A binder for this site on HypB, a nickel incorporation protein for hydrogenases, had to complement a chemically mixed surface. A strand running from V86 to N90 presented backbone hydrogen-bonding groups, while the neighbouring helices placed nonpolar side chains among charged ones.

Target sequence: MEIKRIVVKENLFAKNDEIAEENRNILKKHKIFSLNIMGGPGAGKTSILEKTVAGLKNRGISCGVIEGDIAGMFDSERISVFGVPVIQINTGGACHLEAMMVKKGIENLPLDEIKVVFIENVGNLVCPAEFKIGVDCNVTVASITEGEEKPVKYPLMYSISDVVLVNKIDLISAVEFDINRFTAFLDEIKKDIKIIPVSGKTGKNIDDFIQYIVERIL

Starting minibinder, 93 residues: MKRKLFMRLRDDGVVIFLYHLTFIDEGFTLNIIYKYPTPNGTLDELEAAFKKFKEYIKKMPESDFDFDSLSVSDFEKDEDDPDLYVIDLDDDN

Co-folded model of the target and the binder:
């Protein structure tokens, strides 16, 4: 029974990874830079994404958004900026997006008109890291209010991250958070993670994340 | 698969259209969402916005419906949500 369960789980991942590679190839063919936005509940993924999409649009860079969630169909309204296609996926109770869900989202985006796709994953520190979805860039949103030890508790998510956004820096004087200690935990997990302190609330340093993206769509 | 259109009118001079797709066999739903300005809230603005949305969703894979036959007046107010309007595209009637 345990061997049979292991084999079934490996087959599910293999099928998902095939579809994830298809997603990556379709996006690459259309010259679309793609980002998977991960992080725990309340880390501020939506607030960061709202500011980032608005900033890219103000620079004349066309974006699309795929947002995975478990709840209400209008929760994506906040990132519905004029002229930005948004796909909301209700996962039916899953704690992550699977590559097939993302494939359906991609098929419903105007791929010839956009340069960047953001995929906002479900707010969870475990499940989203276990399933590839076919993006160029994995982004993890951390928060100073969560403390600096989350990488020790959830190493898989940080081990696949290309960028870590350290959110809520507008609260730095009100909380105990040591960015150097946090960085040291990340360095033990993976070298060369790009770390960007930001505030989704105030927009502080969001231009640094936008610049990171702009450098990769050329 | 089941398909619906939703419209939500906001106080700040916008309309939000949503093309709702239920993938019954796969067990998830997908919503295509687009926000349009309607600064004066007129029917002409709503129809123009809906026309743009219909042109957009006609390009999608699950789009073999005659969207051109629909107007804003085909939306029916939801019983439970006072800001929500709906068209059921797969109604047998």
């Amino acid at each position: 029974m345990e061997i049979k369960r292991i084999v079934v789980k490996e087959n599910l991942f293999a099928k998902n990874d095939e579809i994830a590679e298809e997603n990556r190839n379709i996006l690459k063919k259309h010259k679309i830079f793609s980002l998977n936005i991960m992080g725990g509940p309340g880390a501020g993924k939506t607030s960061i994404l709202e500011k980032t999409v608005a900033g890219l649009k103000n620079r004349g860079i066309s974006c699309g958004v795929i947002e995975g969630d478990i709840a209400g169909m209008f929760d994506s309204e906040r990132i519905s900026v004029f002229g930005v296609p948004v796909i909301q996926i209700n996962t039916g109770g899953a704690c992550h997006l699977e590559a097939m869900m993302v494939k359906k989202g991609i098929e419903n985006l105007p791929l010839d008109e956009i340069k960047v796709v953001f995929i906002e994953n479900v707010g969870n520190l475990v499940c989203p890291a276990e399933f590839k979805i076919g993006v160029d860039c994995n982004v993890t949103v951390a928060s100073i209010t969560e403390g600096e030890e989350k990488p020790v508790k959830y190493p898989l998510m940080y081990s696949i991250s290309d960028v870590v956004l350290v959110n809520k820096i507008d609260l730095i004087s009100a909380v105990e958070f040591d960015i150097n200690r946090f960085t040291a935990f990340l360095d033990e997990i993976k070298k060369d993670i790009k770390i960007i302190p930001v505030s989704g609330k105030t927009g502080k340093n969001i231009d640094d994340f936008i610049q990171y993206i702009v450098e990769r769509i050329l | 698969m089941k398909r619906k259109l939703f419209m939500r009118l906001r106080d700040d001079g916008v309309v939000i259209f949503l093309y709702h797709l239920t993938f019954i066999d796969e067990g998830f739903t997908l919503n295509i969402i687009y926000k349009y300005p309607t600064p004066n809230g007129t029917l002409d603005e709503l129809e123009a916005a809906f026309k743009k949305f219909k042109e957009y969703i006609k390009k999608m894979p699950e789009s073999d419906f005659d969207f051109d036959s629909l107007s804003v007046s085909d939306f029916e107010k939801d019983e439970d949500d006072p800001d929500l309007y709906v068209i059921d595209l797969d109604d047998d009637n």

All structures and binding outcomes were computational predictions, with nothing measured experimentally. Each variant was made from the working design, the best-ranked binder up to that point, and mutations always refer to the binder.

## Variant 1: Y34H and M60Q

Y34, on binder strand 3, hydrogen-bonded to the backbone of target G83 and lay against V84 and P85, while loop residue M60 touched target N108. Predicted affinity was essentially unchanged, and neither mutation was kept. H34 only grazed the target, but Q60 still reached N108, and a new hydrogen bond from binder Y56 to that residue's backbone may have compensated.

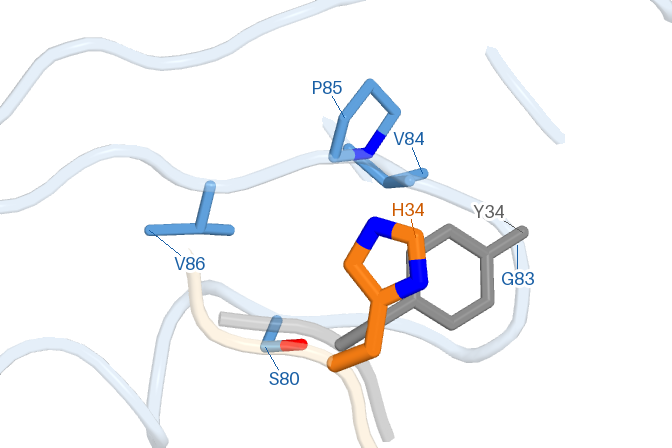
Y34H, with the old side chain in gray, the new in orange, and target residues including G83 and P85 in blue. These views use one predicted model apiece and draw its polar contacts as dashes; the text follows the consensus of the predictions, so the two can differ.

## Variant 2: L30S

L30, on strand 3, nestled among target I87, I89, K104 and N108. With serine there, computed binding went down. No reliable pose emerged, but a small polar side chain probably could not cover this largely nonpolar patch.

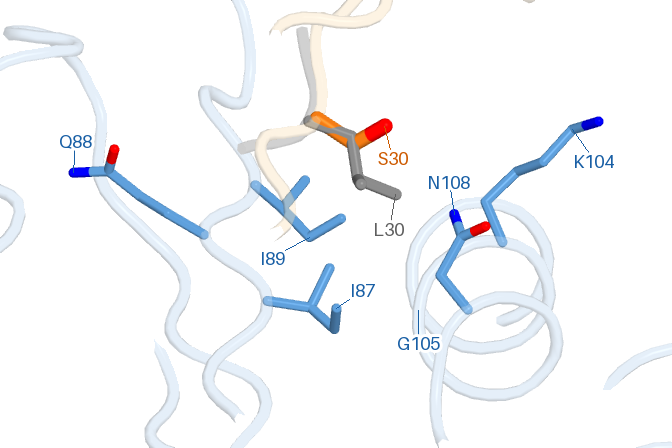
L30S beside target I87, I89 and K104.

## Variant 3: G27L and N31E

On strand 3, G27 skimmed target T91 and G92, and N31 made backbone and side-chain hydrogen bonds with target Q88. Predicted affinity fell sharply. The binder could not be placed with confidence; either leucine's bulk or glutamate's charge might have disturbed the strand pairing.

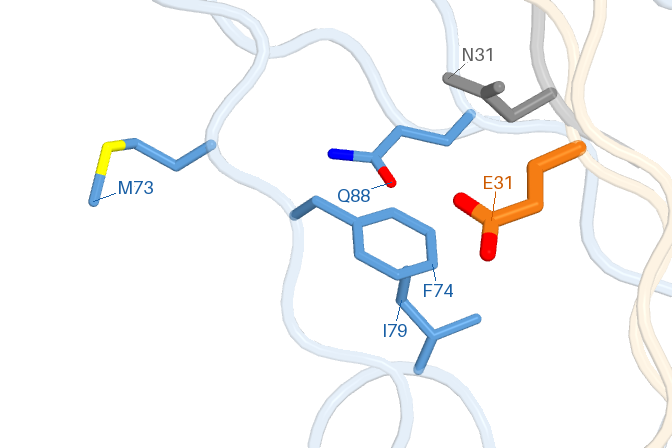
N31E near target M73 and Q88.

## Variant 4: F6L

F6, on strand 1, rested against target M73. Predicted affinity rose with leucine, and F6L entered the working design. L6 scarcely reached M73, binder R8 and I16 lost target F74, and binder R10 lost its salt bridge to target E77. These losses did not explain the gain.

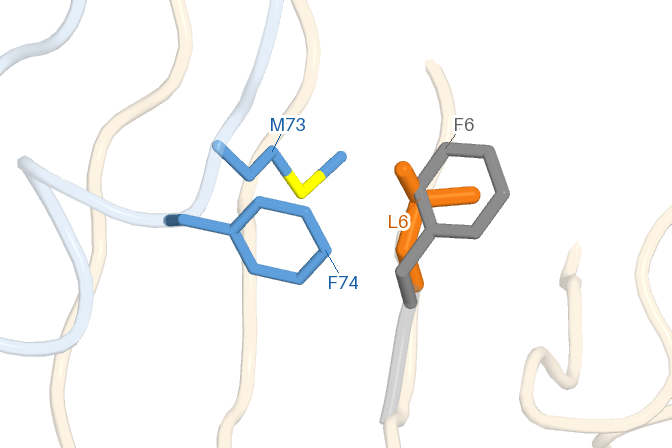
F6L beside target M73 and F74.

## Variant 5: F23I and L30E

F23, on strand 2, touched target K104, which L30 contacted along with I87 and I89. Computed binding went down steeply. No dependable pose was obtained. Burying a carboxylate against isoleucines was a plausible cost, consistent with L30S, although F23I may have contributed.

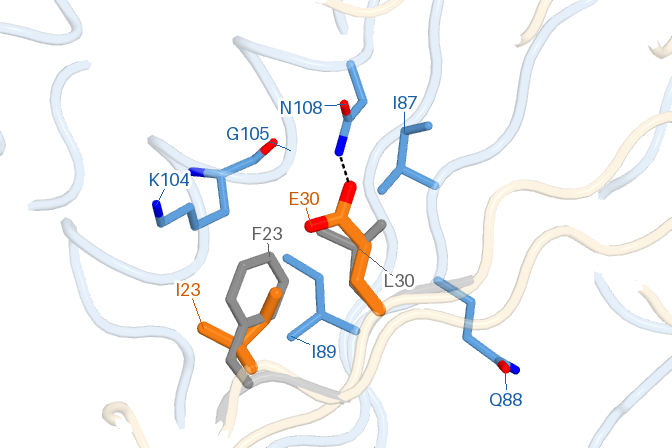
L30E and F23I with target I87, I89 and K104.

## Variant 6: L18I and I33M

L18, on strand 2, contacted target M73, and I33, on strand 3, paired with the backbone of target V86. Predicted affinity held about level, so the working design stood. M33 kept the pairing and added side-chain contact with V86, perhaps offsetting the withdrawal of I18 from the target.

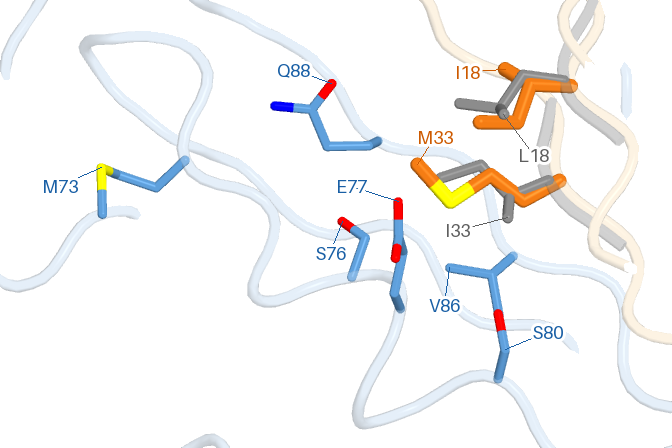
I33M and L18I with target M73 and V86.

## Variant 7: K59V

K59, on the binder's helix, formed a salt bridge with target E113. Valine made little difference to computed binding and was not retained. V59 had no lasting target contact, suggesting that the bridge was dispensable or was offset by new contacts from binder I33 and L84 to target V86 and F74.

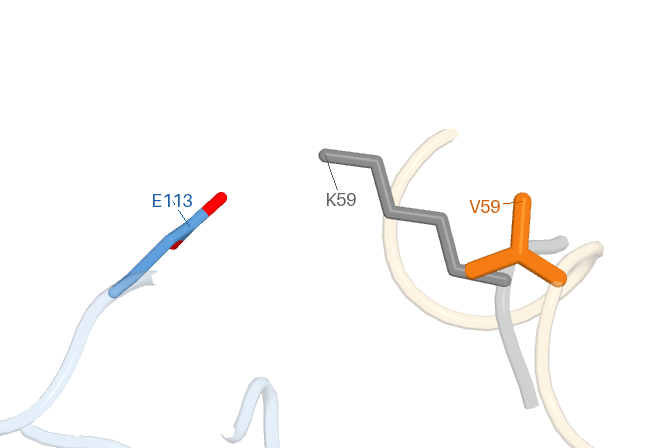
K59V near target E113.

## Variant 8: I16K and Y56L

I16, on strand 2, lay against target E77, and helix residue Y56 against target P85 and P110. Predicted affinity decreased. K16 formed salt bridges with target D75 and E77, but binder R8 switched its bridge from E77 to D75, and L56 left the interface. The new ion pairs may not have repaid their desolvation and the lost proline contacts.

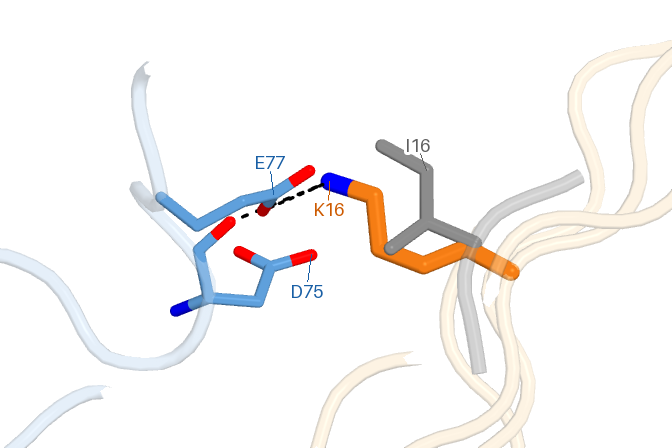
I16K beside target D75 and E77.

## Variant 9: L6F and F23W

L6 only brushed target M73, while F23 leaned on target K104. A large fall in predicted affinity followed. The restored F6 touched target M73 and F74, and W23 retained K104, but binder L30 lost target I89. Undoing F6L probably accounted for some of the fall, and the larger indole may have displaced L30.

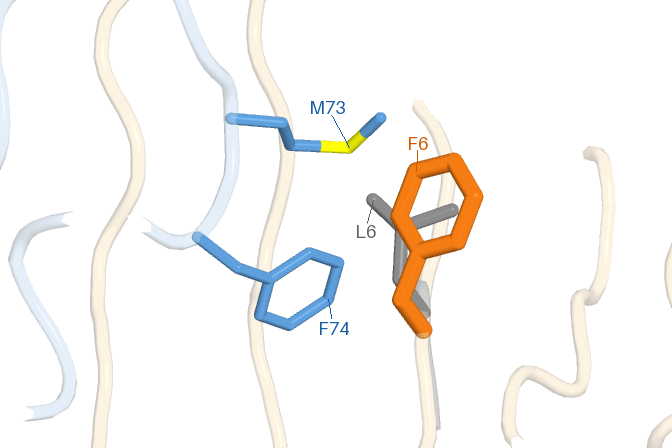
L6F beside target M73 and F74.

## Variant 10: F28L and T29M

On strand 3, F28 sat among target I89, T91, M101 and K104, and T29 hydrogen-bonded to target N90. Computed binding went down. M29 preserved the backbone pairing but not the additional hydrogen bond, and L28 reached only K104, which binder F23 no longer touched. Leucine probably filled the site less well, though the mutations were not separated.

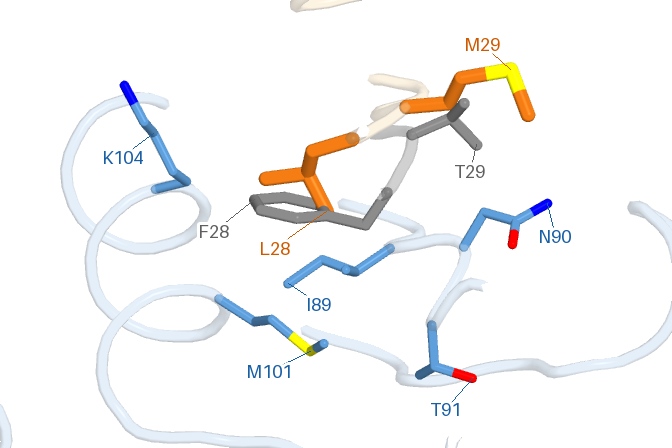
F28L and T29M with target N90, M101 and K104.

## Variant 11: L18I and Y56K

L18 adjoined target M73, and Y56 covered target P85 and P110. Predicted affinity increased, and both mutations were carried forward. I18 still touched M73, while K56 formed a salt bridge with target E113. That bridge, unavailable to the earlier L56, was a likely contributor, although Y56K was never tested alone.

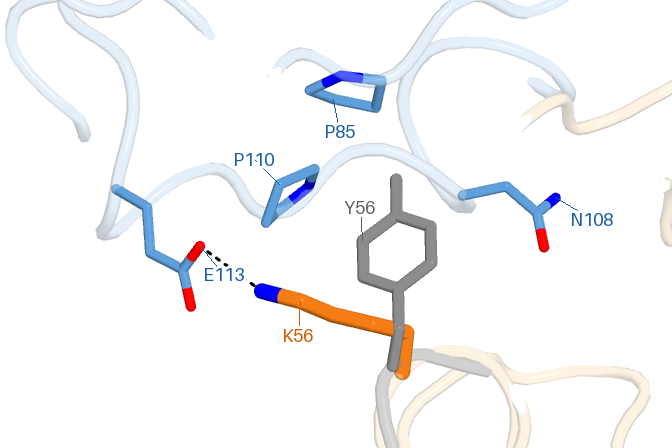
Y56K with target P85, P110 and E113.

## Variant 12: F23E and P37L

F23 contacted target K104, and P37, on strand 3, met target F82. The pair lowered predicted affinity. L37 still met F82, but E23 made no persistent contact despite its complementary charge, suggesting that K104 served better as a hydrocarbon surface for a ring than as an ionic partner.

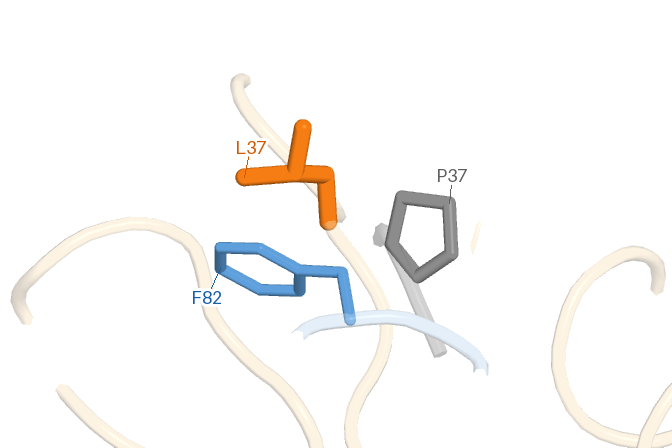
P37L beside target F82.

## Variant 13: H20Q

H20, on strand 2, had no stable contact with the target. Computed binding stayed much the same, and the mutation was set aside. Q20 likewise remained outside the interface, which probably explained the tolerance.

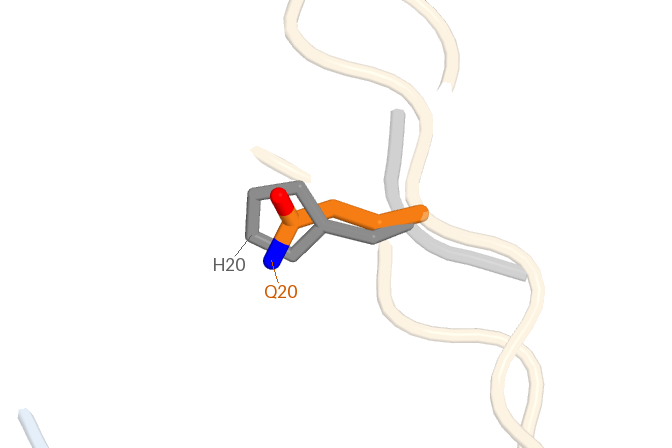
H20Q, with no target residue near enough to draw.

## Variant 14: F28Y and T29Y

F28 contacted target T91, M101 and K104, while T29 paired with the backbone of target N90. Predicted affinity fell. Y29 added interactions with N90, but Y28 kept only K104, and binder F23 lost that lysine. The resemblance to variant 10 suggested a site closely fitted to phenylalanine, though position 29 had changed both times.

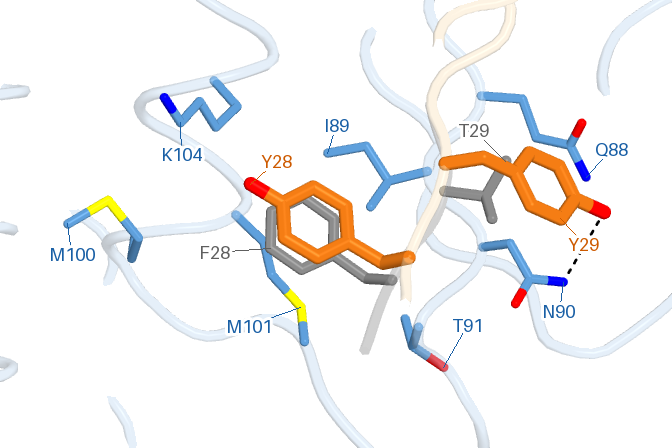
F28Y and T29Y with target N90, T91, M101 and K104.

## Variant 15: Y36F

Y36, on strand 3, made only glancing contact with target F82. When its hydroxyl was removed, computed binding went down. F36 touched F82 just as lightly, leaving the cause unclear.

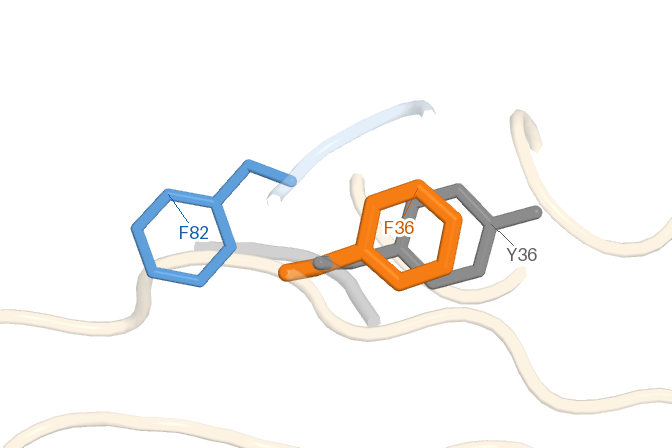
Y36F near target F82.

## Variant 16: K35A and M60L

K35, on strand 3, hydrogen-bonded to the backbone of target S80 and lay along S80 and F82; M60 touched target N108. Computed binding went up, and both mutations joined the working design. A35 fitted against target S80 and V81, and L60 retained N108. Binder V14 and P37 released F82, while L30 and I33 gained target G105 and M73, respectively. The strand may have seated more closely, but neither mutation could be credited alone.

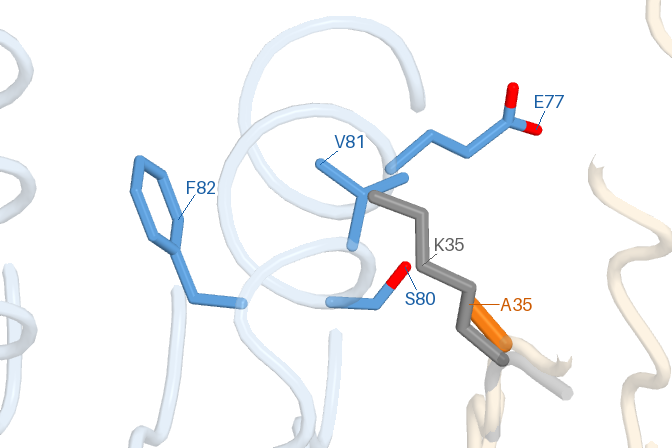
K35A with target S80, V81 and F82.

## Variant 17: I32P and A35G

On strand 3, I32 rested on target I87 and N108, and A35 on target S80 and V81. Predicted affinity decreased greatly. P32 kept the same partners, but G35 hardly reached S80, and binder I33 and Y34 lost side-chain contact with target V86 and P85. Proline's constrained backbone and glycine's flexibility could both have destabilized the strand.

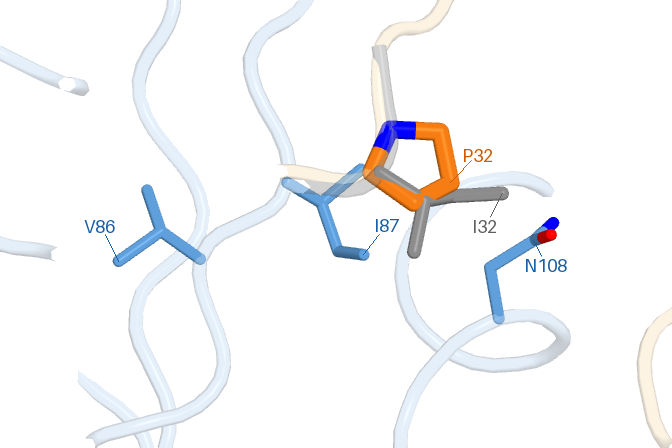
I32P with target V86, I87 and N108.

## The resulting design

Variant 16 was the best overall. It carried F6L, L18I, K35A, Y56K and M60L, and its confidently modelled complex ranked far above the start in predicted affinity.

Final sequence: MKRKLLMRLRDDGVVIFIYHLTFIDEGFTLNIIYAYPTPNGTLDELEAAFKKFKEKIKKLPESDFDFDSLSVSDFEKDEDDPDLYVIDLDDDN

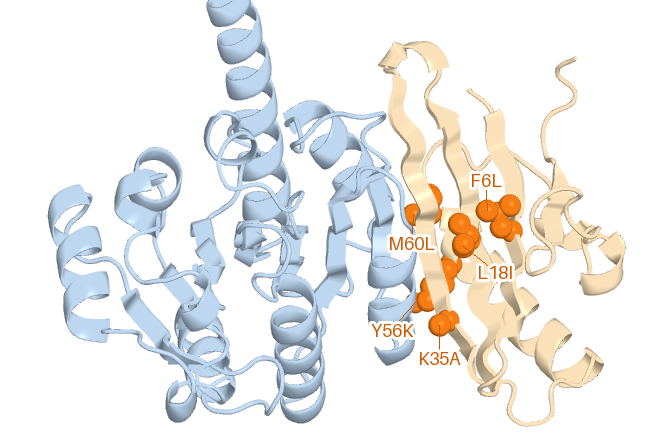
The final complex, with the target pale blue, the binder pale orange and side chains differing from the start as orange spheres.

The predictions favored a binder strand paired through positions 29, 31 and 33 with the backbone of target N90, Q88 and V86, with binder N31 adding a further hydrogen bond to Q88. Nonpolar binder side chains flanked this pairing: L30 and I32 over target I87, F28 against target M101 and K104, and F23 against K104. At the margins, the preferred binder had leucine at 6 and tyrosine at 36 and, on the evidence of paired mutations, alanine at 35, leucine at 60 and a lysine at 56 facing target E113.

The predictions disfavored polar or charged residues at 30, along with variants that replaced either phenylalanine, combined bulk at 27 with charge at 31, or put proline at 32 with glycine at 35. Additional contacts or salt bridges alone did not ensure higher predicted affinity.